Engineer: The target is a bacterial GFA family protein, with this sequence: MALPKDAITGGCQCGAVRYALEPKPYKIYVCHCLECQKQSASAFGLSMPLKFEDLALEGETAEYVRSTDSGARTRCIFCRQCGTRLYHRSDRSPEFVTIKAGTLDETHSIKPVAHIWVSRKQPWVVLDDDVPAYASQPPDLKGWRDELIGNSGRDK

The starting antibody Fv, numbered sequentially along each chain, is: VH: EVQLVESGGGLVQPGGSLRLSCAASGFTVSDYAIHWVRQAPGKGLEWVARIATKEDQIRYADSVKGRFTISADTSKNTAYLQMNSLRAEDTAVYYCAKEELYGDYSKVDVWGQGTLVTVSS VL: DIQMTQSPSSLSASVGDRVTITCRASQDITRDGEDNFAWYQQKPGKAPKLLIYWIDNLESGVPSRFSGSGSGTDFTLTISSLQPEDFATYYCQQMHNMQLTFGQGTKVEIK

Analyst: All structures and outcomes here come from a prediction model, so real binding may differ.

Engineer: The first candidate combines heavy E55S in CDR-H2 with light N97H in CDR-L3. What do the old residues touch?

Analyst: Heavy Glu55 packs against target Arg92 and forms a salt bridge with it, while the light Asn97 backbone hydrogen-bonds to target Asp69. Predicted binding is reduced, so the starting design remains the current lead. His97 keeps the backbone bond, but Ser55 loses Arg92. The missing charge pair is the likelier cause, though neither mutation is tested alone.

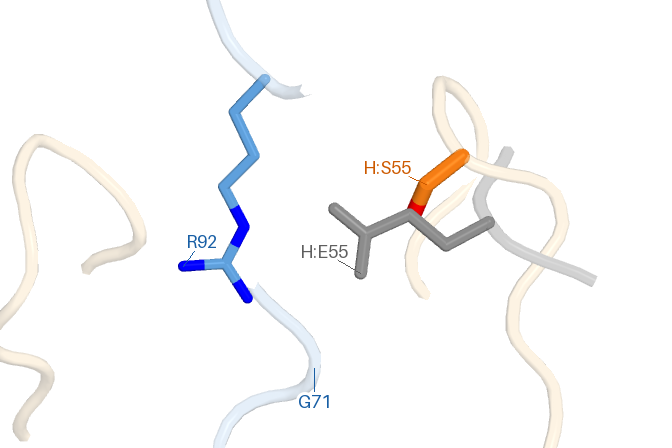
Heavy E55S near target Gly71 and Arg92, with the old side chain gray, the new one orange and target residues blue. Dashes in these pictures mark polar contacts in a single prediction; the text counts only contacts that most of the models share.

Engineer: What about heavy S106Y in CDR-H3?

Analyst: Ser106 only grazes target Ser70. Predicted binding is essentially unchanged, and the mutation is dropped. Tyrosine makes the same faint contact, so its ring apparently finds nothing more to grip.

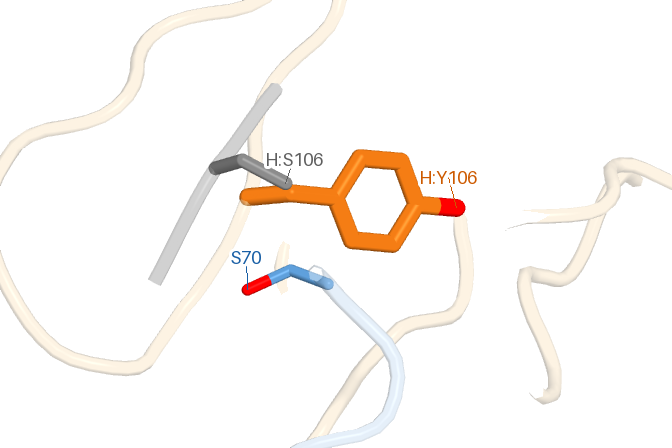
Heavy S106Y beside target Ser70.

Engineer: And light G33E in CDR-L1, with light Y53M in the framework?

Analyst: Gly33 brushes target Leu34, Glu35 and Arg66, and Tyr53 has no lasting contact. The pair improves predicted binding and becomes the current lead. Neither new residue holds the target steadily, but heavy Tyr102 now packs against target Arg145, and heavy Tyr105 against target Cys33. The benefit may be indirect, and neither mutation can take sole credit.

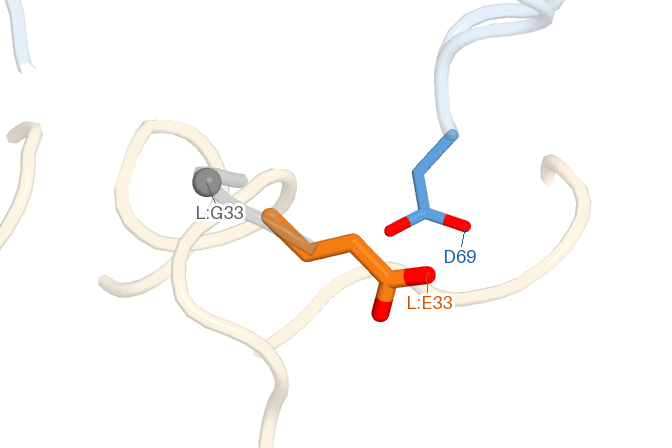
Light G33E near target Asp69, with the old binder overlaid on the new pose.

Engineer: How does heavy L101F in CDR-H3 fare alongside light E34D in CDR-L1?

Analyst: Leu101 packs against target Arg92 and hydrogen-bonds to it through its own backbone. Light Glu34 has no stable contact in the current lead. Predicted binding is reduced, and both are discarded. Phe101 keeps the packing but loses the bond, Asp34 skims target Trp117, and the newly gained heavy tyrosine contacts disappear. Either mutation could be responsible.

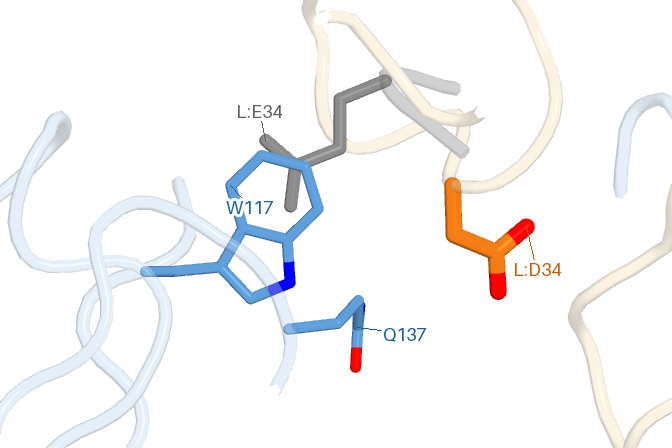
Light E34D near target Trp117 and Gln137, with the old binder overlaid on the new pose.

Engineer: What if light E34D comes alone?

Analyst: It shortens an acid with no firm target partner. Predicted binding stays about level, and the current lead stands. Asp34 merely brushes target Leu34. This tolerance points to heavy L101F as the previous candidate's problem.

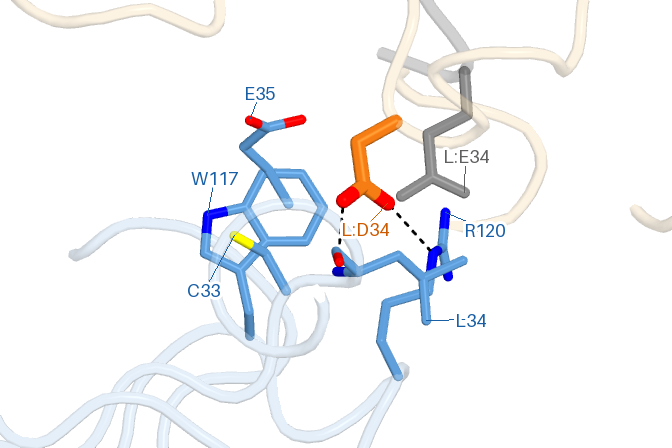
Light E34D amid target Cys33, Leu34, Glu35, Trp117 and Arg120.

Engineer: Next come heavy R50Q in CDR-H2 and light W54Q in CDR-L2.

Analyst: Arg50 hydrogen-bonds to the backbone of target Ser70, despite lying near the like-charged target Arg92. Trp54 rests against target Trp117 and Ser136, and its backbone bonds to target Arg120. Predicted binding is sharply reduced, so neither is kept. Light Gln54 retains Trp117 and Arg120, but heavy Gln50 loses its hold. The pose shifts, breaking hydrogen bonds from heavy Gly103 to target Arg92 and heavy Asp104 to target Thr74. Glutamine may lack arginine's reach, tryptophan's broad surface, or both.

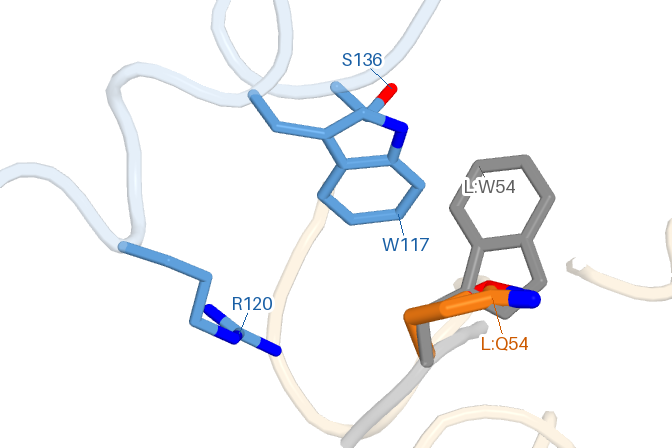
Light W54Q with target Trp117, Arg120 and Ser136.

Engineer: Does light F37L in CDR-L1 matter?

Analyst: Phe37 has no persistent target contact. The swap leaves predicted binding much the same and is not adopted. Leucine also stays off the target, so either hydrophobic side chain seems acceptable.

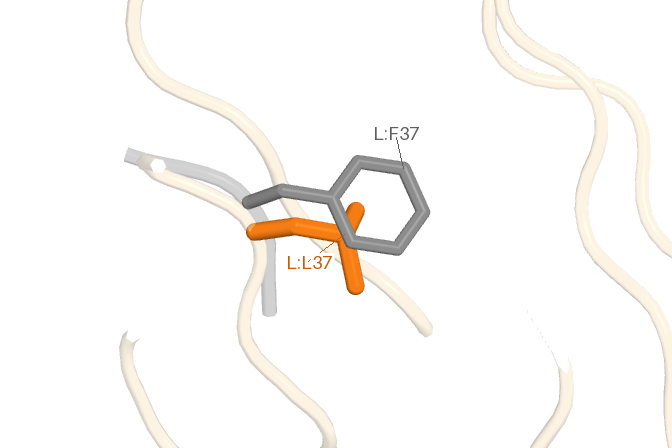
Light F37L, with no target residue close enough to draw.

Engineer: And its neighbor, light N36D?

Analyst: Asn36 lightly touches target Asp69 and Ser70. Predicted binding is greatly reduced, and the mutation is rejected. No reliable pose emerges, so there are no new contacts to read. Aspartate is nearly the same shape as asparagine, but its negative charge plausibly repels Asp69. Losing the amide could also unsettle the loop.

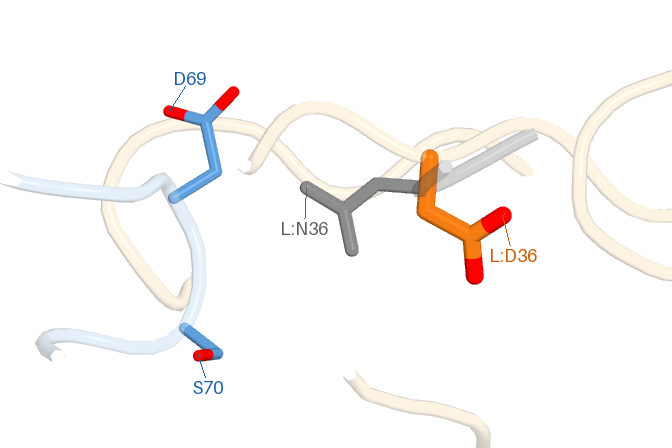
Light N36D laid onto the earlier pose, near target Asp69 and Ser70.

Engineer: Suppose light N36D is paired with heavy Y102K in CDR-H3.

Analyst: Besides Asn36's faint contacts, this replaces a tyrosine that lies against target Leu141, Lys142 and Arg145 and hydrogen-bonds to Arg145. Again predicted binding is heavily reduced, and the current lead stays. The pose is too uncertain to interpret. Lysine looks ill suited to that positive patch, but N36D alone does similar damage, so Y102K cannot be judged.

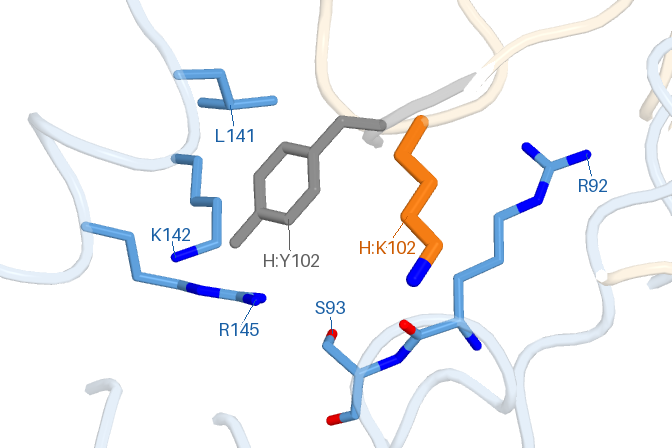
Heavy Y102K laid onto the earlier pose, near target Arg92, Ser93, Leu141, Lys142 and Arg145.

Engineer: What does light E59Q in CDR-L2 do?

Analyst: Glu59 makes no regular contact with the target. Predicted binding is improved, and this candidate becomes the current lead. Gln59 makes none either. A negative charge is gone, but the contacts do not explain the gain.

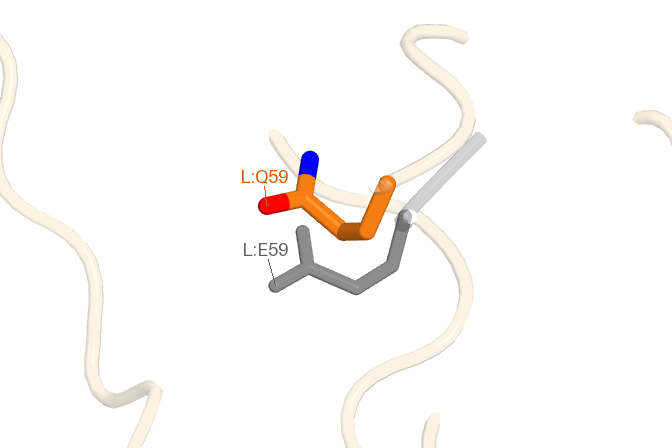
Light E59Q, with no target residue within drawing range.

Engineer: How about heavy L101F with heavy K107Y, both in CDR-H3?

Analyst: Leu101 still packs and bonds with target Arg92, while Lys107 has no steady partner on the target. Together they reduce predicted binding and are set aside. Phe101 again loses the backbone bond, and Tyr107 finds no stable contact. The pose moves, taking heavy Tyr105 off target Cys33 and Trp117. Gains elsewhere, including heavy Gln57 against target Gly71, apparently fail to compensate.

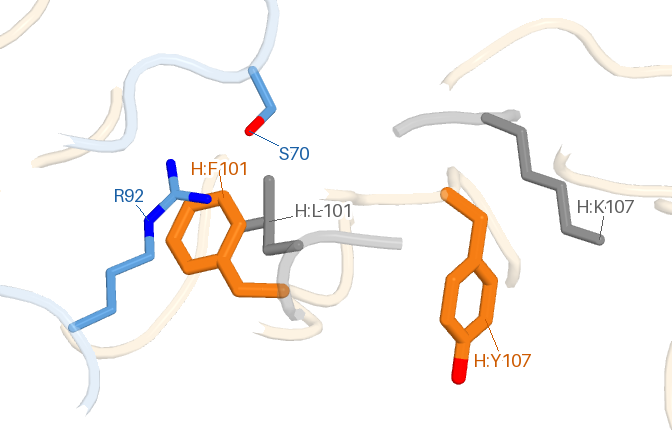
Heavy L101F and K107Y, with target Ser70 and Arg92.

Engineer: And heavy L101F by itself?

Analyst: Only the leucine against target Arg92 changes. Predicted binding is reduced here too, so leucine stays. Phe101 packs there without the backbone bond, heavy Tyr102 leaves target Lys142, and light Glu33 loses a salt bridge to target Lys38. The bulkier ring probably disturbs how CDR-H3 sits, which fits every candidate carrying it.

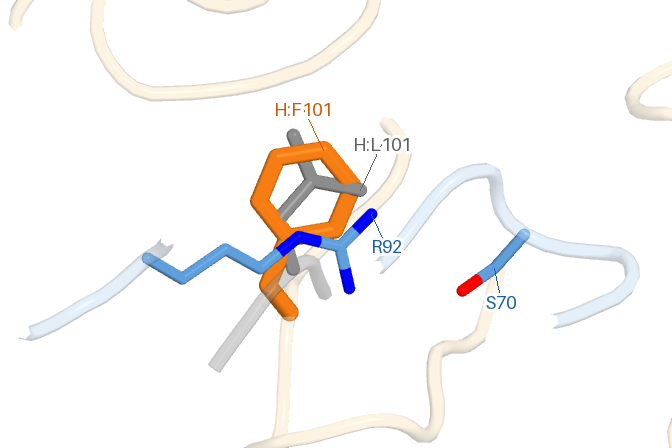
Heavy L101F beside target Ser70 and Arg92.

Engineer: What happens with light W54R?

Analyst: Trp54 now covers target Trp117, Ser136 and Gln137, with its backbone bonded to target Arg120. The result is reduced predicted binding, so tryptophan is retained. Arg54 hydrogen-bonds to Gln137 but gives up the packing and the Arg120 bond. The pose shifts, and heavy Asp104 loses target Thr74. As the glutamine variant also suggests, a flexible polar side chain seems a poor substitute for the broad ring.

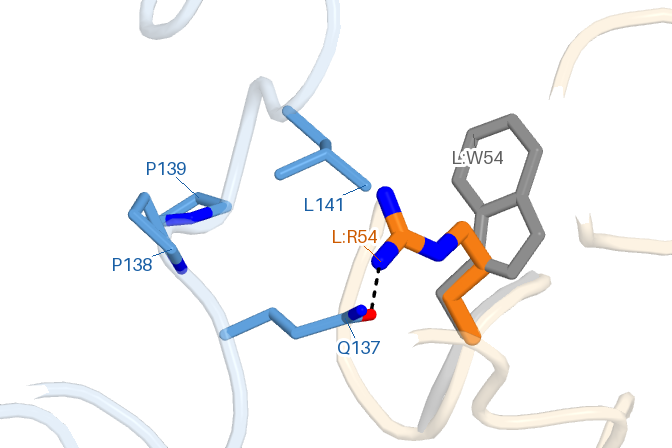
Light W54R near target Gln137, Pro138, Pro139 and Leu141, with the old binder overlaid on the new pose.

Engineer: And heavy K107Y with light T30L in CDR-L1?

Analyst: Neither Lys107 nor Thr30 touches the target consistently. With both replaced, predicted binding is improved, giving a new current lead. The Leu30 backbone bonds to target Arg120, and Tyr107 grazes target Lys142. In a shifted pose, heavy Glu100 forms a salt bridge with Lys142 and heavy Tyr102 bonds to that residue's backbone. These gains seem to outweigh losses such as heavy Leu101's bond to target Arg92 and heavy Asp104's salt bridge to target Arg66. The two mutations' contributions cannot be separated.

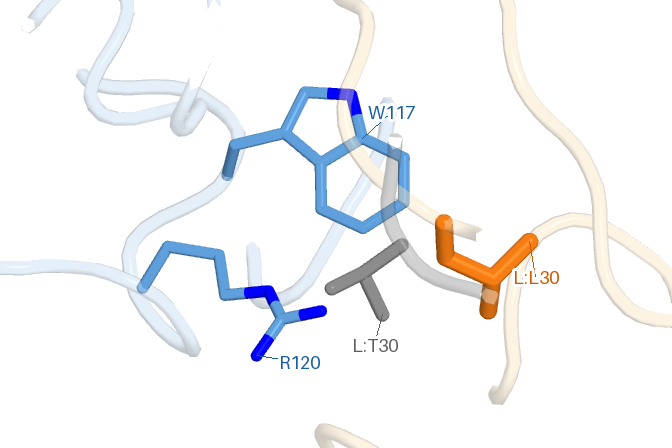
Light T30L near target Trp117 and Arg120, with the old binder overlaid on the new pose.

Engineer: Which design is best overall?

Analyst: That last candidate, carrying heavy K107Y and light T30L, G33E, Y53M and E59Q. Its predicted binding is greatly improved over the start, with a confidently modelled interface. Its sequence is: VH: EVQLVESGGGLVQPGGSLRLSCAASGFTVSDYAIHWVRQAPGKGLEWVARIATKEDQIRYADSVKGRFTISADTSKNTAYLQMNSLRAEDTAVYYCAKEELYGDYSYVDVWGQGTLVTVSS VL: DIQMTQSPSSLSASVGDRVTITCRASQDILRDEEDNFAWYQQKPGKAPKLLIMWIDNLQSGVPSRFSGSGSGTDFTLTISSLQPEDFATYYCQQMHNMQLTFGQGTKVEIK

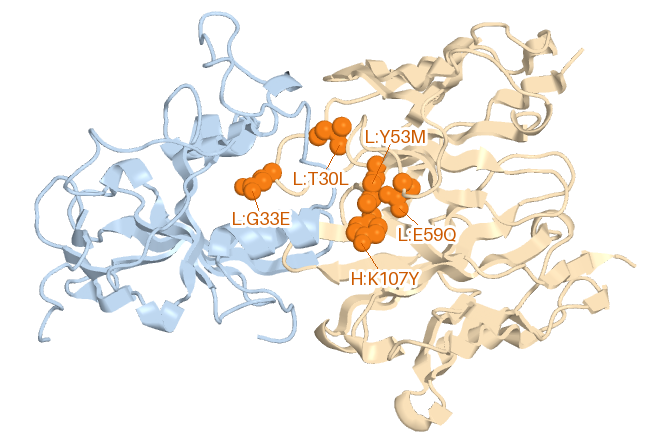
The final complex, with the target pale blue, the binder pale orange and side chains that differ from the start as orange spheres.

Engineer: So what does this target want from a binder?

Analyst: The predictions favor acids facing its positive residues: heavy Glu55 at target Arg92, heavy Glu100 at Lys142, and light Asp28 at Arg120. Likewise, light Glu33 ends up paired with target Arg145, and light Asp32 and Glu34 with target Arg66. They also favor aromatic rings along the target's Gln137 to Arg145 stretch, supplied by heavy Tyr102, heavy Tyr105 and light Trp54. The target's Asp69 to Gly71 loop is held by hydrogen bonds from heavy Arg50, Gln57 and Asp104 and light His96 to Met98. Many of these contacts are never tested individually.

The clearest preferences are leucine over phenylalanine at heavy 101, tryptophan over arginine at light 54, and neutral asparagine at light 36, where the predictions warn against an acid beside target Asp69.